The target is a STAS domain-containing protein from Geodermatophilaceae.

Target sequence: MTTTPAGRGIVRLLNTADGRALCLAGEVDADAVDAFLRRYGREPVRVDRIDAGSVTWLSEPAVDLVLDHLDAAGRAGRPVACSGPPQVRRLLAGGHASRTVPTEEGPAHPWT

Starting nanobody, numbered sequentially like the target: EVQLVESGGGLVQAGGSLRLSCVASGIDVSESYLAWYRQPPGNERDWVATIGIRSIFYADSVKGRFTVSRDNAKNTLYLQMNSLEPEDTATYYCWDTYDNIWGQGTLVTVSS

These effects are computational: every structure and outcome comes from prediction, not from an assay.

Is Y98R, in the binder's CDR3, predicted to be deleterious to binding?

Result: Yes, severely. Tyr98 packs against the target's Cys82, Arg89 and Leu92, whereas the arginine variant has no reliable pose. A positive charge probably sits poorly beside Arg89 and replaces an aromatic ring badly.

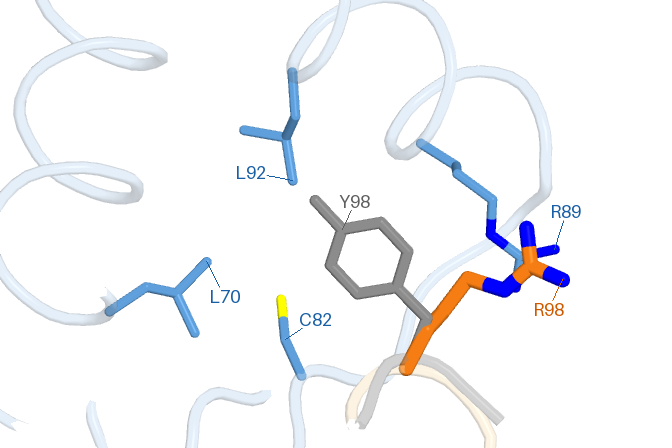
Y98R laid onto the parent pose near target Leu70, Cys82, Arg89 and Leu92, with the old side chain gray, the new one orange and target residues blue. These views use one predicted model apiece and draw its polar contacts as dashes; some don't hold up in repeat predictions, and the text doesn't count them.

If R54G, in CDR2, were the only difference from the parent sequence, would predicted binding remain the same?

Result: No, it would fall sharply. Arg54 forms salt bridges with the target's Asp68 and Asp71, packs against Leu67 and hydrogen-bonds to its backbone. Glycine keeps none of this, and the binder shifts, suggesting that the arginine anchors the loop.

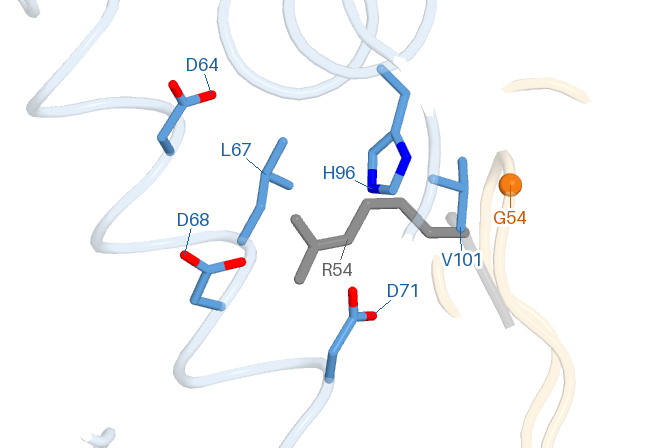
R54G with target Asp64, Leu67, Asp68 and Asp71.

Would you expect R54Y/S55V, both in CDR2, to improve, impair or maintain binding?

Result: It likely impairs binding greatly, and no dependable pose emerges. Ser55 only grazes the target's Thr112, so losing the charge of Arg54 is the likelier cause, although this pair cannot establish that.

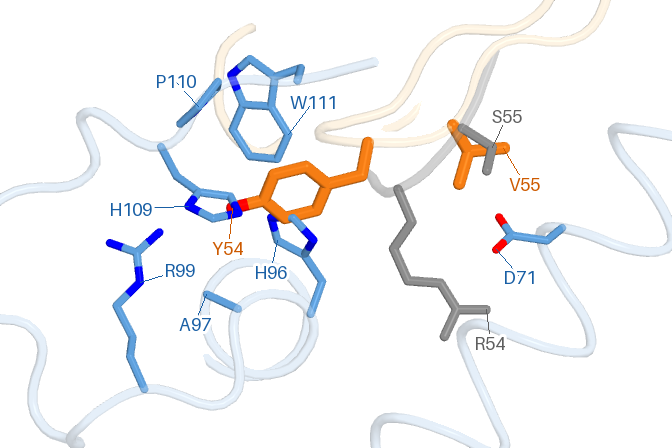
R54Y/S55V laid onto the parent pose near target Asp71, His96 and Arg99.

Which tag fits S30P/F57Y, in CDR1 and CDR2: better, worse or tie?

Result: Worse, by prediction. Phe57 lies against the target's Asp71, Gly74 and Arg75; Tyr57 keeps only the latter two as the pose moves. Position 30 makes no steady contact either way, but proline restricts the backbone, so either mutation could be responsible.

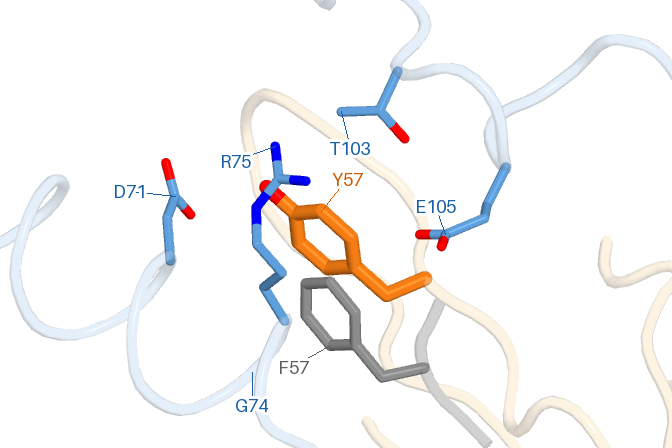
F57Y with target Asp71, Gly74 and Arg75.

Is R54K likely to make the binder stickier toward the target?

Result: No, likely far less sticky. Lysine stays positive but forms neither salt bridge, merely brushing the target's Asp71, Arg99 and Val101. Binder Thr50 also loses its hydrogen bond to the Gly74 backbone. Arginine's broad guanidinium group can engage two carboxylates together, which may be why charge alone falls short.

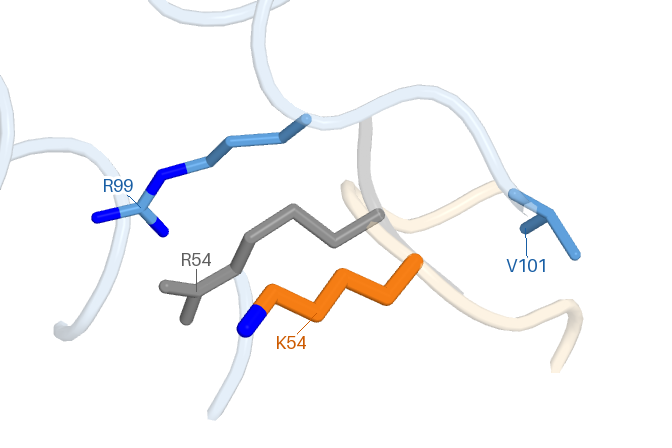
R54K near target Arg99 and Val101, with the old binder laid onto the new pose.

If R54Y alone went into the binder, would the modelled complex be more or less stable?

Result: Much less stable. The pose shifts, and Tyr54 rests on the target's Pro102 instead of pairing with the aspartates. This mutation is therefore enough to produce a large loss without S55V.

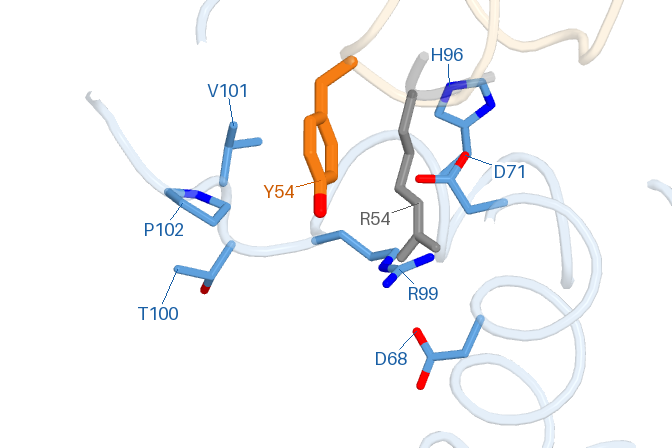
R54Y with target Asp68, Asp71 and Pro102.

Is I56F, in CDR2, expected to harm binding?

Result: Yes, it is predicted to be deleterious. Ile56 just reaches the target's Thr112, and Phe56 finds no steady partner. The binder moves, gaining polar contacts with Asp71 and Arg89 but pulling its Thr50 off Gly74. The cost seems indirect, perhaps from the ring disturbing the loop.

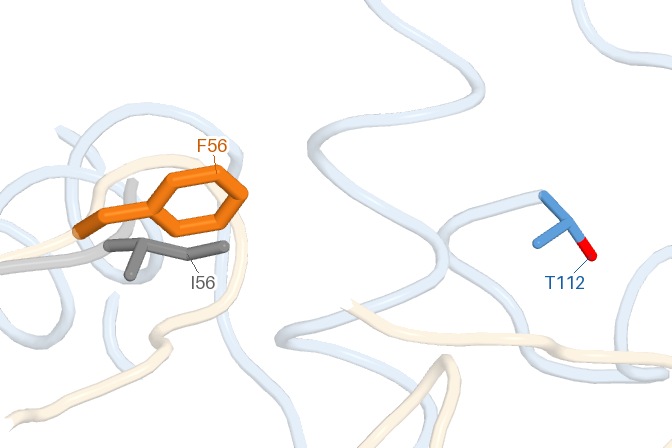
I56F with target Thr112.

With S30N/F57I as the only difference, would predicted binding hold steady?

Result: No, it would drop steeply. Of the three target residues under Phe57, Ile57 retains only Arg75, and the shifted binder loses the Thr50 hydrogen bond. Asn30 has no lasting contact. A branched side chain may cover this helix less well than a flat ring, though neither mutation is isolated.

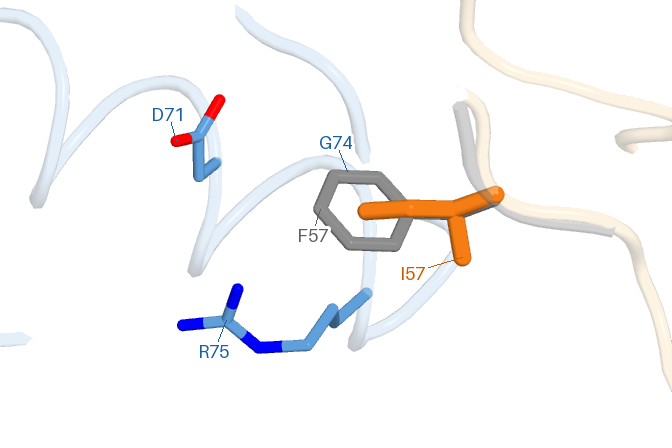
F57I near target Asp71, Gly74 and Arg75, with the old binder laid onto the new pose.

What is your estimate for F57W: does it improve, impair or maintain binding?

Result: It likely improves binding, and F57W joins the parent sequence. Tryptophan meets the same target residues as phenylalanine: Asp71, Gly74 and Arg75. With no new partner to explain the gain, a plausible inference is that the broader ring covers them more fully. Glycine, lacking a side chain, leaves room for it.

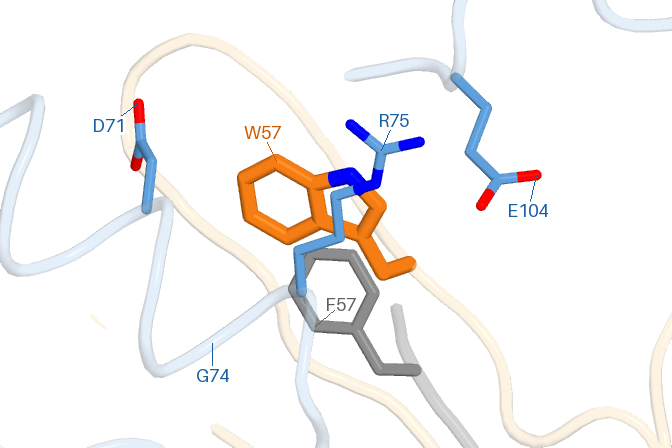
F57W with target Asp71, Gly74 and Arg75.

With Trp57 in place, would you tag R54K better, worse or tie?

Result: Far worse in the prediction. The arginine's network with the target's Leu67, Asp68 and Asp71 gives way to a complex with no trustworthy pose. Trp57 does not compensate.

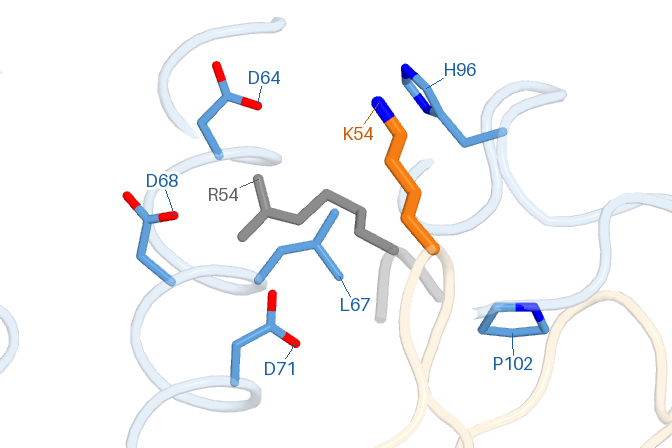
R54K laid onto the parent pose near target Leu67, Asp68 and Asp71.

Should we expect I53F/I56Y, both in CDR2, to make the binder stickier?

Result: No, likely much less sticky. Phe53 adds the target's Leu70 and Leu92 to the Leu67 and Ala93 that Ile53 touches, while the previously unengaged position 56 reaches Pro102 through Glu105. But the binder shifts, and its Tyr33 and Arg54 lose hydrogen bonds to Asp71 and Leu67, respectively. The added contacts apparently cannot repay those losses.

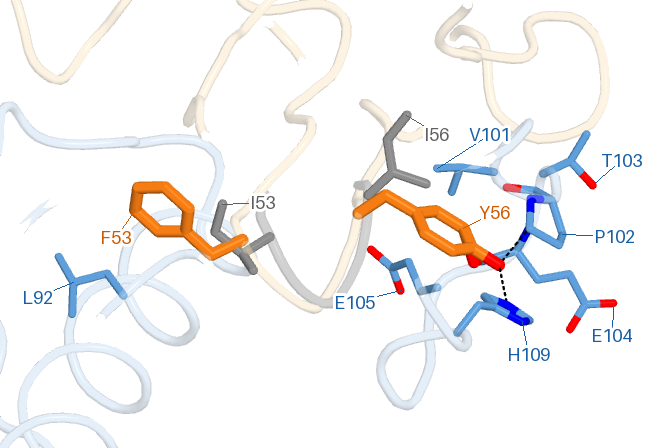
I53F/I56Y with target Leu92 and Val101 through Glu105.

Would W95Y, in CDR3, leave the modelled complex more or less stable?

Result: Less stable. Trp95 spans the target's Pro79 and Val80, while the smaller tyrosine reaches only Pro79. Despite some new contacts elsewhere, binder Trp47 leaves Pro79, and Tyr33 loses its bonds to the Leu70 and Asp71 backbone. The larger ring may help seat these neighbours.

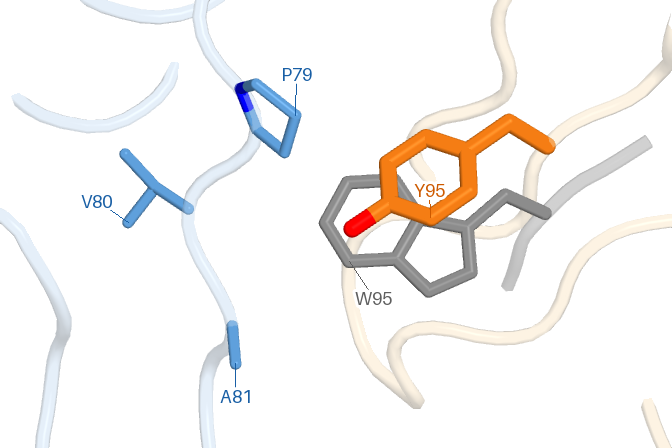
W95Y with target Pro79, Val80 and Ala81.

Is S55E predicted to be deleterious?

Result: No, it is about neutral, and the parent sequence keeps serine. Neither side chain holds a steady target contact, which may explain why the charge is tolerated, even though the pose shifts and binder Ile56 meets the target's Val101.

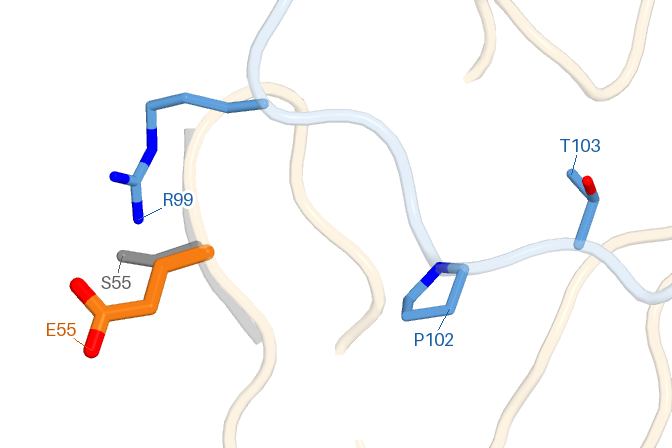
S55E with target Arg99, Pro102 and Thr103.

If S30A were the sole change, would predicted binding stay the same?

Result: Yes, roughly, and it is not carried forward. Neither serine nor alanine engages the target steadily from this CDR1 position, so the hydroxyl appears dispensable.

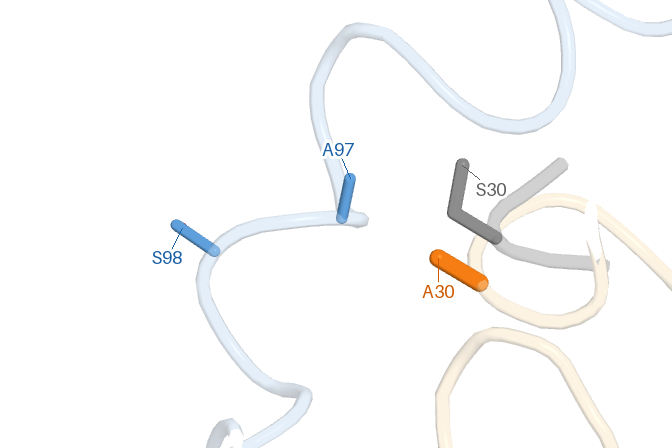
S30A with target Ala97 and Ser98.

Is S30P/S55I likely to improve, impair or maintain binding?

Result: It likely impairs binding severely. Both positions lack steady contacts beforehand; now Pro30 meets the target's Ala97, and Ile55 skims Thr103 through Glu105. Meanwhile, binder Tyr33 and Thr50 lose their hydrogen bonds to Asp71 and Gly74. Either mutation might distort its loop.

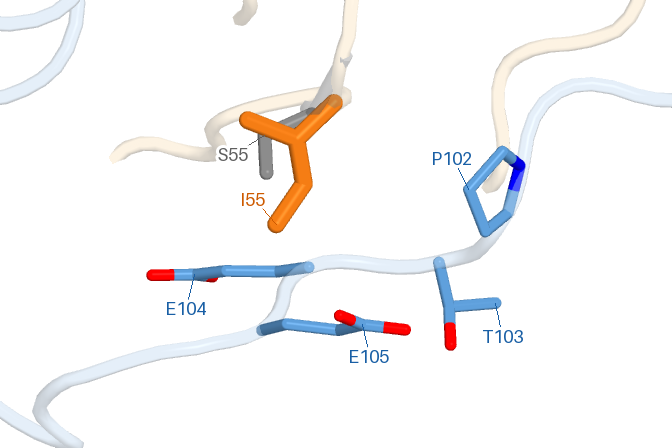
S55I with target Pro102 through Glu105.

How would you tag I56F now that the parent sequence carries Trp57: better, worse or tie?

Result: Predicted to be far worse. Unlike Ile56, the ring settles against the target's Val101 through Glu104, with a backbone hydrogen bond to Gly106. Yet binder Thr50 and Arg54 lose their bonds to the Gly74 and Leu67 backbone. In both backgrounds, phenylalanine here seems to loosen CDR2's hold on the helix.

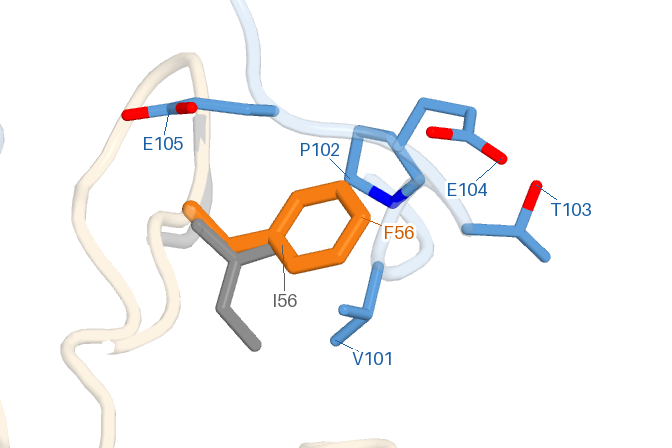
I56F with target Val101 through Glu105.

Is T97S, in CDR3, likely to give a stickier binder?

Result: Yes, likely stickier, and T97S enters the parent sequence. Thr97 pairs backbone to backbone with the target's Cys82. Serine keeps that bond and adds side-chain hydrogen bonds to the Val80 and Cys82 backbone, while binder Trp95 and Asn100 pack against Ala81. Removing the methyl group probably lets the hydroxyl and the loop sit closer.

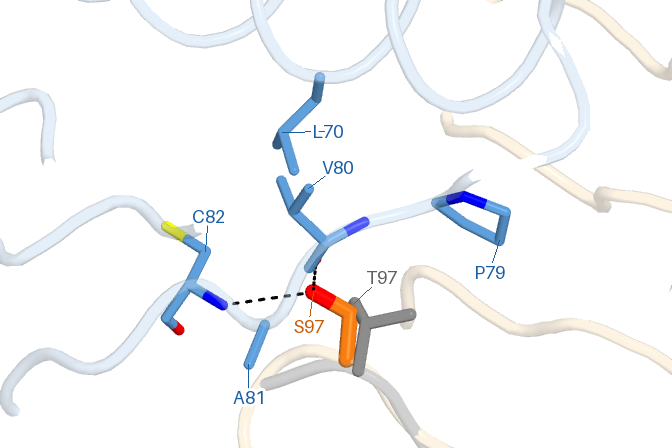
T97S with target Val80, Ala81 and Cys82.

If S55G/Y98F went into CDR2 and CDR3, would the modelled complex be more or less stable?

Result: More stable, and both mutations are kept. Phe98 preserves tyrosine's packing against the target's Cys82, Arg89 and Leu92, while Gly55 only grazes Gly106. Binder Arg54 gains a salt bridge to Asp64, although Trp57 loses Gly74. Glycine may free the loop, or phenylalanine may better suit a largely nonpolar patch; the credit cannot be divided.

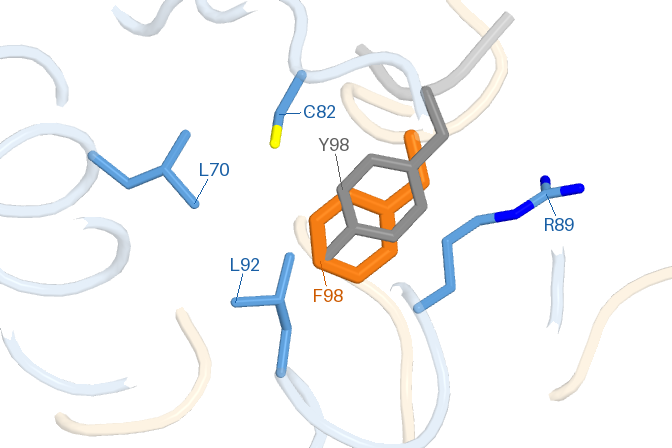
Y98F with target Leu70, Cys82, Arg89 and Leu92.

The best design overall carries S55G/F57W/T97S/Y98F. It is predicted to bind far better than the starting nanobody, with a confidently modelled interface.

Final sequence: EVQLVESGGGLVQAGGSLRLSCVASGIDVSESYLAWYRQPPGNERDWVATIGIRGIWYADSVKGRFTVSRDNAKNTLYLQMNSLEPEDTATYYCWDSFDNIWGQGTLVTVSS

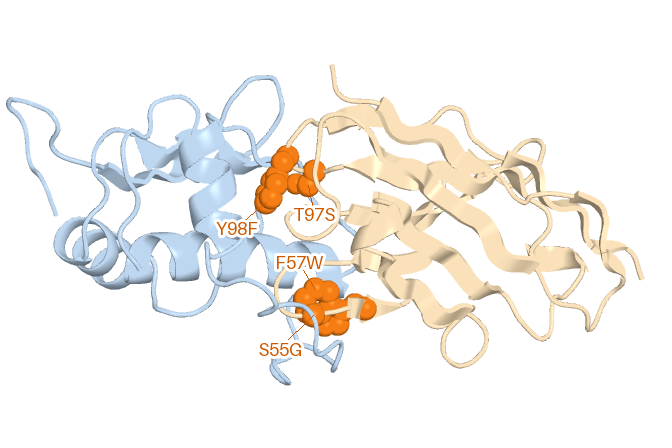
The whole final complex, with the target pale blue, the binder pale orange and side chains that differ from the start as orange spheres.

What, then, does this target want from a binder? Along its helix, the predictions favor arginine at binder position 54, facing Asp64, Asp68 and Asp71, and tryptophan at 57, lying across Asp71 and Arg75. Binder Tyr33 and Thr50 supply hydrogen bonds to the same helix, and these often disappear in variants predicted to bind less well.

Along the target's Pro79 to Cys82 stretch, the predictions favor tryptophan at binder position 95 and a small serine at 97 to bond with the backbone. Position 98 suits an uncharged aromatic ring against Cys82, Arg89 and Leu92, next to the binder's Asp99, which pairs with Arg89.

They disfavor replacing binder Arg54, even with lysine, putting arginine at 98, shrinking Trp95 to tyrosine, or placing a bulky ring at 56. Alanine at 30 and glutamate at 55 are tolerated, but both pairs containing Pro30 fare poorly. Above all, the predictions favor refining the existing contacts over reaching for the target's Val101 to Glu105 stretch at the expense of hydrogen bonds to the helix.